Engineer: The target is a signal transduction protein from Nitrospirales: MVRVEQLMTRELACVEFTQAVSVAANMMRIRKIGSLLVKRGDELVGIVTESDIVRKVVAFHFPSEFIQVGDIMSSPIVSIDESDSIFEAAGIMQAAHTRHLVVGNESHVFGMLSVRDLLSPVAKDEL

The starting minibinder is: MKLTERERVILARVLVKLIIEEPGPGELEEALRSLRELRSRSENPEIREEIDGLIEAVERAMQ

Modelled complex:
Amino acid sequence: MVRVEQLMTRELACVEFTQAVSVAANMMRIRKIGSLLVKRGDELVGIVTESDIVRKVVAFHFPSEFIQVGDIMSSPIVSIDESDSIFEAAGIMQAAHTRHLVVGNESHVFGMLSVRDLLSPVAKDEL
Amino acid sequence: MKLTERERVILARVLVKLIIEEPGPGELEEALRSLRELRSRSENPEIREEIDGLIEAVERAMQ
């Protein structure tokens, strides 16, 4: 049985919910990551993704410098336990129509799991 | 840590549906590569047929 903790991304990056989408996009580019946790102070309030930026900002020709991540983020957070199976994760993603899960809870975030993370074991023998 | 062939197909089916619904940058291409690799290693005709269906769906979404 393959568990979420075996595939989850442990390198977490955060942005404040009032920060510009352009800042989030540059952070994603520099760190080579597709999603960011969105915080309001110390509170985790959402997830913002490359897909959100493309579909909600770029496609409409909105100026990314003037759009806040909080305006386009996915909220509320959908979470899963690190010991749950990757099949449970895929099922939750499908049922909630989300492509990212927070691994842990609002008090302790251990990582993030994406559809892309789950593609890895489809073809590869080892992780 | 290895998945069985059946498990890989089950996972792939869910992921393809999620990806096709709202593709992220490079995800359709990555899914296609993964599916083709999985297909090339499969010796089960029923599983190969299932994988072919998923490949076709991803290819259609890329057009």
């Amino acid at each position: 049985m393959v568990r979420v903790e075996q595939l989850m991304t442990r390198e977490l990056a955060c942005v404040e919910f009032t920060q510009a989408v352009s800042v989030a996009a540059n952070m994603m580019r520099i760190r080579k990551i597709g999603s960011l946790l969105v915080k309001r102070g110390d509170e985790l309030v959402g997830i913002v993704t490359e897909s959100d930026i493309v579909r909600k900002v770029v496609a409409f020709h909105f100026p990314s410098e003037f759009i806040q991540v909080g305006d386009i983020m996915s909220s509320p957070i959908v979470s899963i336990d690190e010991s749950d199976s990757i099949f449970e994760a895929a099922g939750i993603m499908q049922a909630a129509h989300t492509r990212h899960l927070v691994v842990g809870n609002e008090s302790h975030v251990f990582g993030m799991l994406s559809v892309r993370d789950l593609l890895s074991p489809v073809a590869k023998d080892e992780l | 840590m290895k998945l069985t062939e059946r498990e890989r197909v089950i996972l792939a089916r869910v992921l393809v549906k999620l990806i096709i619904e709202e593709p992220g940058p490079g995800e359709l291409e990555e899914a296609l590569r993964s599916l083709r690799e999985l297909r090339s290693r499969s010796e089960n005709p029923e599983i190969r047929e299932e994988i072919d269906g998923l490949i076709e769906a991803v290819e259609r979404a890329m057009q």

Analyst: Every structure and binding effect here is predicted, not measured.

Engineer: The first step is Ala12Gly, where the binder's alanine rests against target Val122. What happens?

Analyst: Computed binding goes down. Glycine hardly reaches Val122, and binder Arg41 loses its salt bridge to target Asp125. Removing the methyl probably costs both packing and helix stability.

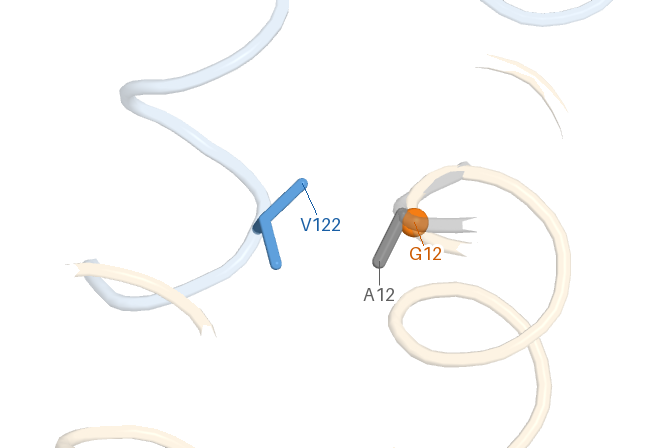
Ala12Gly beside target Val122, with the old side chain gray, the new one orange and target residues blue. These views use one predicted model apiece and draw its polar contacts as dashes; a bond that most other predictions lack is treated as absent in the text.

Engineer: What about Glu22Asp? This loop glutamate lies against target Arg55, forming a salt bridge, and its backbone hydrogen-bonds to target Arg99.

Analyst: Predicted binding is about level, so the parent sequence stays. Aspartate loses the packing but keeps both polar links, which may suffice.

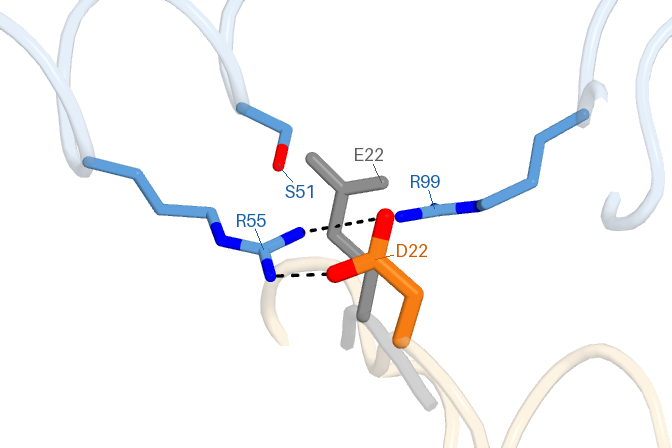
Glu22Asp near target Ser51, Arg55 and Arg99.

Engineer: And Leu3Phe + Glu7Gln + Glu27Arg? Leu3 touches target Val2, Ile86, Phe87 and Pro121, Glu7 also meets Phe87, and Glu27 pairs with target Arg99.

Analyst: The calculation strongly disfavors it. No reliable pose emerges, so contacts cannot explain why. Crowding at position 3 and repulsion from Arg99 are possibilities.

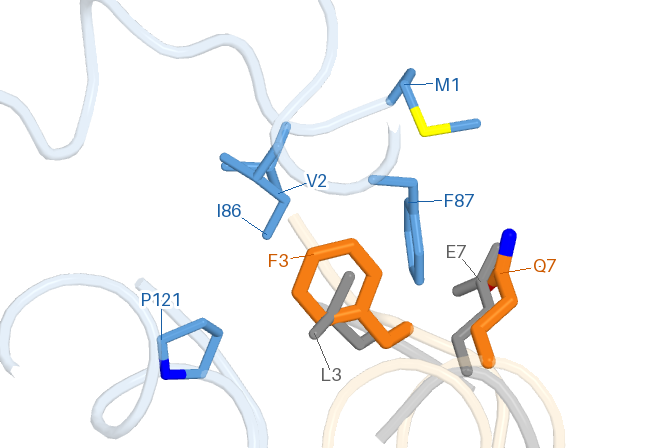
Leu3Phe + Glu7Gln near target Val2, Ile86, Phe87 and Pro121.

Engineer: Next is Leu3Val + Leu18His + Glu30Met. Leu3 fills that same patch, Leu18 contacts target Met93 and Val115, and Glu30 pairs with target Arg116 while touching Leu119.

Analyst: It is predicted to bind far worse. Valine keeps only Val2. Histidine gains polar neighbors and a hydrogen bond to target Thr98's backbone but leaves Val115, and methionine cannot keep the salt bridge. Lost hydrophobic packing and charge pairing may both contribute.

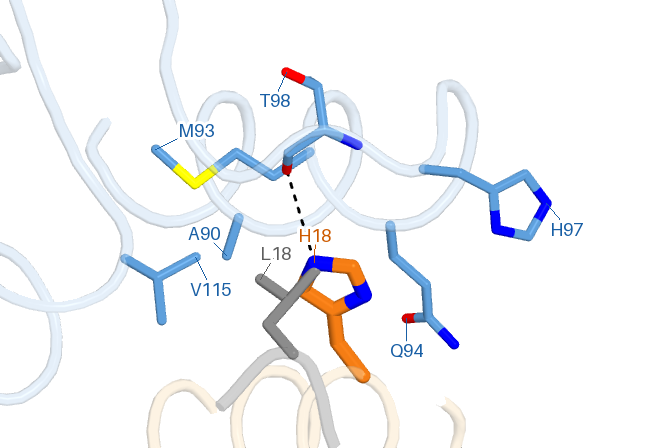
Leu18His among target Met93, Gln94, His97, Thr98 and Val115.

Engineer: How about Glu30Val + Ala31Val + Leu38Trp in helix 2? Glu30 meets target Arg116 and Leu119, Ala31 grazes Leu119, and Leu38 skims target Val122 and Ala123.

Analyst: This is expected to hurt. Val31 settles against Leu119, but Val30 and Trp38 make no lasting contact, and binder Arg8 and Glu37 lose contacts too. Helix 2 may fit less well, although binder Glu27 takes over the Arg116 salt bridge.

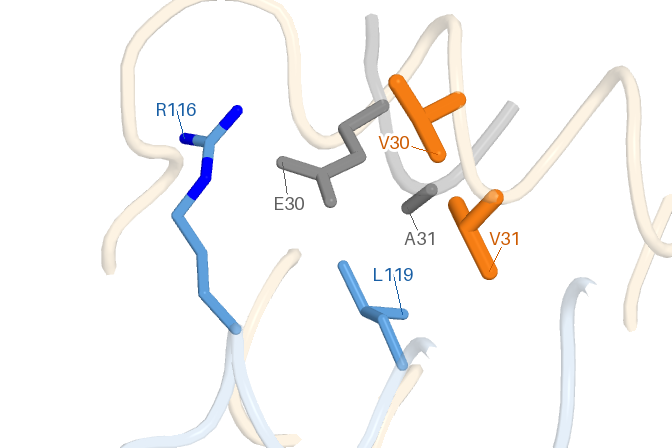
Glu30Val + Ala31Val beside target Arg116 and Leu119.

Engineer: Then Glu22Ile + Ser34Leu + Arg41Met? Glu22 pairs with target Arg55, and Ser34 brushes target Leu119, Val122 and Ala123. Arg41 bonds to Ala123's backbone and pairs with target Asp125.

Analyst: Computed binding drops. All three new side chains find packing partners, but both salt bridges disappear. The added hydrophobic contact apparently fails to compensate.

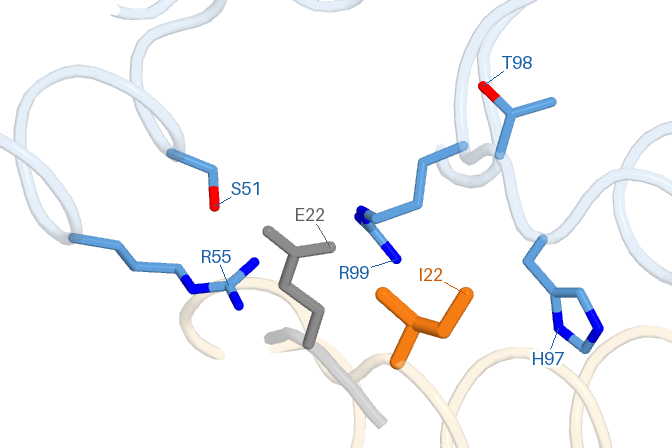
Glu22Ile near target Arg55, His97 and Arg99.

Engineer: Glu22Lys reverses the charge facing target Arg55. What does that do?

Analyst: The prediction hardly moves, and the parent sequence stays. Lysine loses the salt bridge and only grazes target Arg99, suggesting that this loop's contacts contribute little overall.

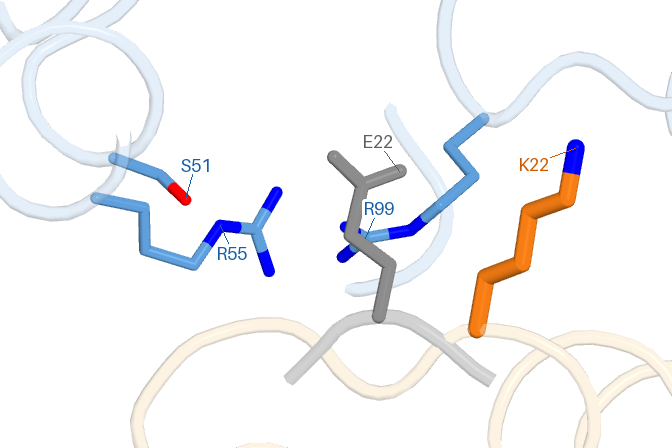
Glu22Lys near target Ser51, Arg55 and Arg99.

Engineer: What of Pro25Ile + Glu27Ile + Ala31Ser? Pro25's backbone bonds to target Arg116, Glu27 pairs with target Arg99, and Ala31 skims target Leu119.

Analyst: Computed binding is essentially unchanged, so none is kept. Ile25 retains the backbone bond and reaches target Val54, Ile27 lies against Arg116 and Leu119, and Ser31 stays marginal. New packing may offset the lost salt bridge.

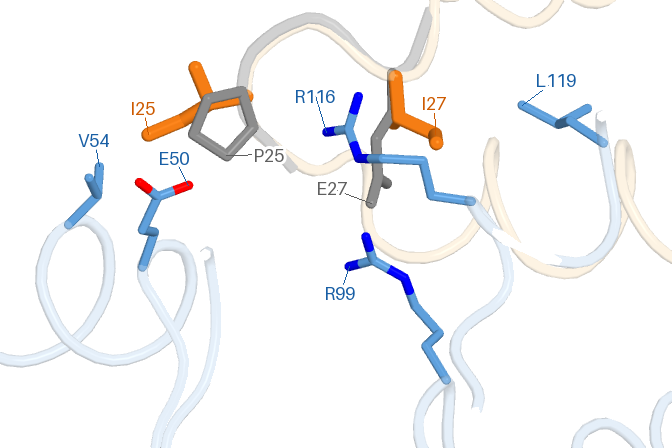
Pro25Ile + Glu27Ile near target Val54, Arg99, Arg116 and Leu119.

Engineer: Now Glu22Asp + Ser34Ala + Glu49Arg. Glu22 links to target Arg55 and Arg99, Ser34 only brushes the target, and Glu49 in helix 3 has no regular partner there.

Analyst: The calculation favors this, and it becomes the parent sequence. Asp22 keeps both polar links and Ala34 meets target Val122, though binder Glu30 leaves target Leu119. Arg49 makes no stable contact. Since Glu22Asp alone is neutral, alanine's packing and helix preference, or the charge change at 49, may be responsible.

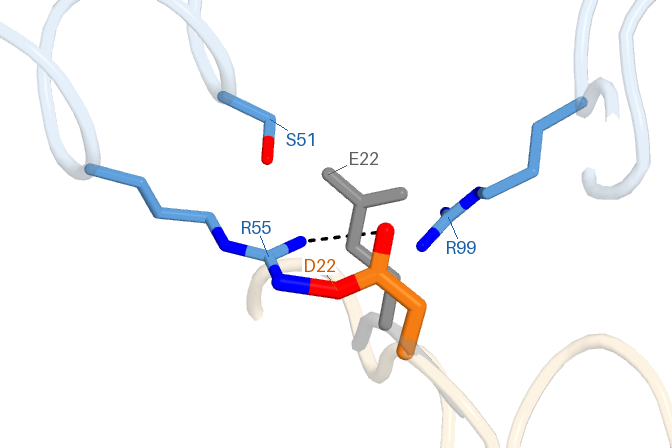
Glu22Asp beside target Ser51, Arg55 and Arg99.

Engineer: And Arg8Lys + Ile10Asn in helix 1? Arg8 bonds to the backbones of target Pro121, Val122 and Lys124 and pairs with Asp125. Ile10 leans on target Phe87.

Analyst: It is predicted to bind better, and both replacements carry forward. Lysine keeps the Lys124 and Asp125 links, while asparagine leaves Phe87. Binder Glu27 gains contact with target Arg116, but contacts are mostly lost and do not explain the gain.

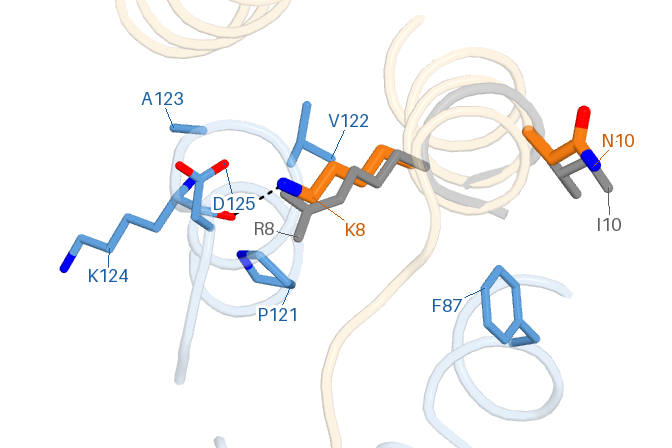
Arg8Lys + Ile10Asn near target Phe87, Val122, Lys124 and Asp125.

Engineer: What about Arg6Gln, where the helix 1 arginine has no persistent target contact?

Analyst: It is neutral in the calculation and is not kept. Glutamine finds no partner either, which probably explains the indifference.

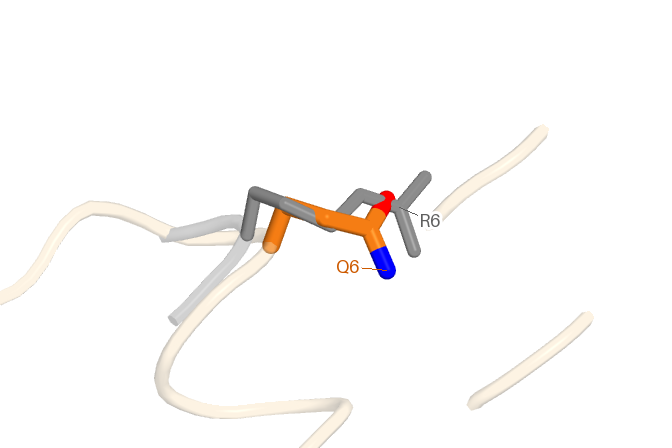
Arg6Gln, with no target residue close enough to draw.

Engineer: Next comes Glu37Ile + Arg41Lys. Glu37 rests on target Ala123, while Arg41 bonds to that residue's backbone and pairs with target Asp125.

Analyst: Predicted binding holds about steady, leaving the parent sequence in place. Both new residues reproduce those contacts, suggesting that position 37 needs no charge and lysine can stand in at 41.

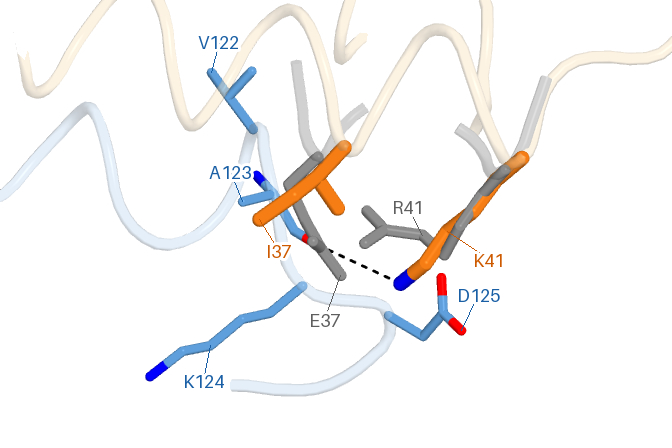
Glu37Ile + Arg41Lys beside target Ala123 and Asp125.

Engineer: How does Leu15Pro fare? This helix 1 leucine contacts target Leu118 and Leu119.

Analyst: Computed binding goes up, and proline joins the parent sequence. It touches both leucines plus target Val115, while binder Leu11 gains target Ile86 and Pro121. Proline usually strains a helix, but its compact ring may let this one sit closer.

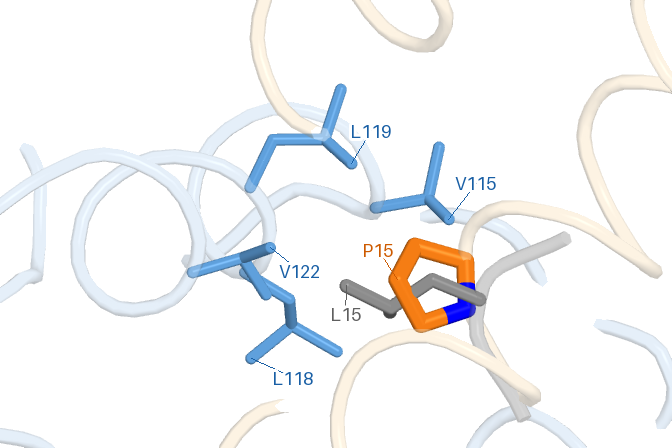
Leu15Pro among target Val115, Leu118, Leu119 and Val122.

Engineer: Then Leu3Met + Pro15Tyr + Arg41Tyr? Leu3 touches target Val2 and Phe87, Pro15 sits on target Val115, Leu118 and Leu119, and Arg41 holds target Ala123 and Asp125.

Analyst: This is predicted to diminish binding sharply. Met3 trades Phe87 for target Pro121, Tyr15 loses Leu118, and Tyr41 disengages. Binder Lys8 also loses its bond to target Lys124. Poorer hydrophobic fit and lost polar links probably combine.

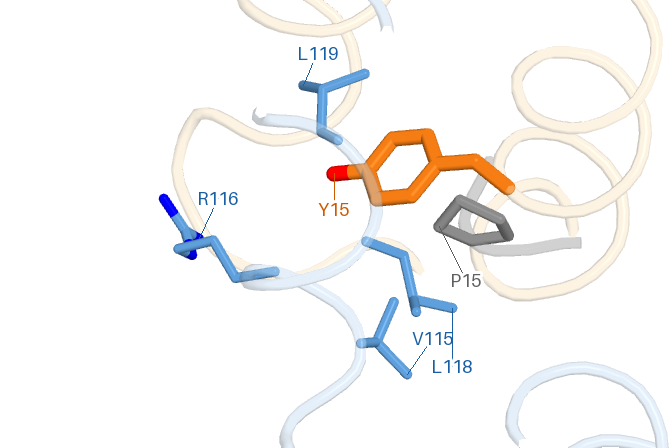
Pro15Tyr near target Val115, Arg116, Leu118 and Leu119.

Engineer: And Met1Tyr + Pro15Tyr? Binder Met1 only skims the target's two ends, and Pro15 occupies the same hydrophobic patch.

Analyst: The calculation disfavors the pair. Tyr1 gains packing against target Val2, Leu7 and Pro121, but Tyr15 again misses target Leu118. Its ring may be too bulky, though neither step isolates it.

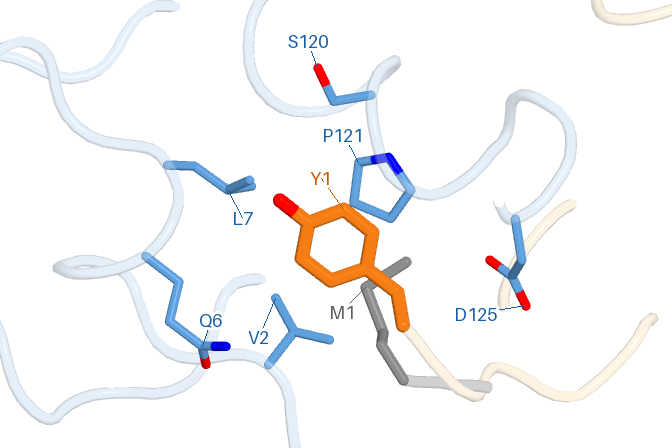
Met1Tyr near target Val2, Leu7 and Pro121, with the old binder laid onto the new pose.

Engineer: What about Lys2Asn + Glu27Ile? Lys2 grazes target Asp125, while Glu27 pairs with target Arg99 and touches Arg116.

Analyst: It is expected to hurt. Asn2 scarcely reaches target Leu127, Ile27 keeps Arg116 but loses Arg99, and binder Glu30 and Ala34 leave target Leu119. Glu27Ile is tolerated in the earlier combination, where it also reaches Leu119, so losing the salt bridge may matter when nothing compensates.

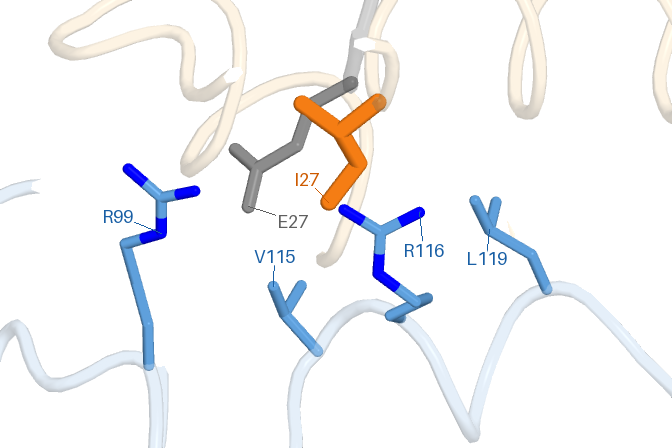
Glu27Ile near target Arg99, Arg116 and Leu119.

Engineer: Consider Met1Ser + Val14His + Leu18Gly. Binder Met1 makes only glancing contacts, Val14 meets target Ala90 and Gln94, and Leu18 covers target Met93 and Val115.

Analyst: Computed binding falls steeply. Ser1 hydrogen-bonds to target Met1's backbone and His14 to Gln94, but Gly18 loses both partners, and binder Leu3 leaves target Phe87. A gap and a looser helix at 18 are plausible causes, though the replacements cannot be separated.

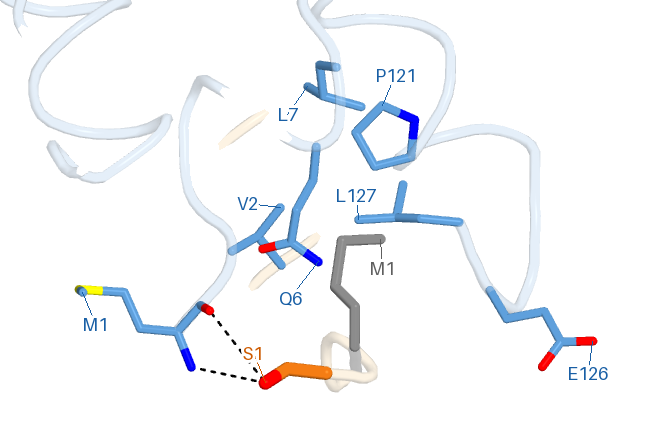
Binder Met1Ser near target Met1, Val2, Gln6 and Leu127.

Engineer: Which design comes out best overall?

Analyst: The one carrying Arg8Lys + Ile10Asn + Leu15Pro + Glu22Asp + Ser34Ala + Glu49Arg. It has a confidently modelled interface and is predicted to bind far better than the start: MKLTEREKVNLARVPVKLIIEDPGPGELEEALRALRELRSRSENPEIRREIDGLIEAVERAMQ

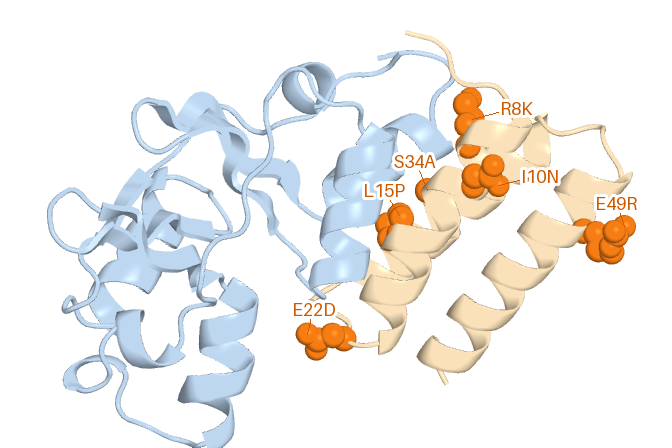
The final complex, with the target pale blue, the binder pale orange and side chains that differ from the start as orange spheres.

Engineer: What does this target want from a binder?

Analyst: The predictions favor a closely fitting nonpolar face: binder Leu3 and Leu11 on target Phe87, Ala12 on target Val122, Val14 on target Ala90, and Leu18 on target Met93 and Val115. Compact Pro15, against target Val115, Leu118 and Leu119, is the only replacement favored in isolation.

Around that face, they favor positive side chains at binder positions 8 and 41 for target Asp125, and glutamates at 27 and 30 for target Arg99 and Arg116. Binder positions 6, 22 and 37 look more tolerant. The calculation disfavors glycine at 12 and, judging only from combined replacements, tyrosine at 15, giving up leucine at 3 or 18, and removing the charge at 30 or 41.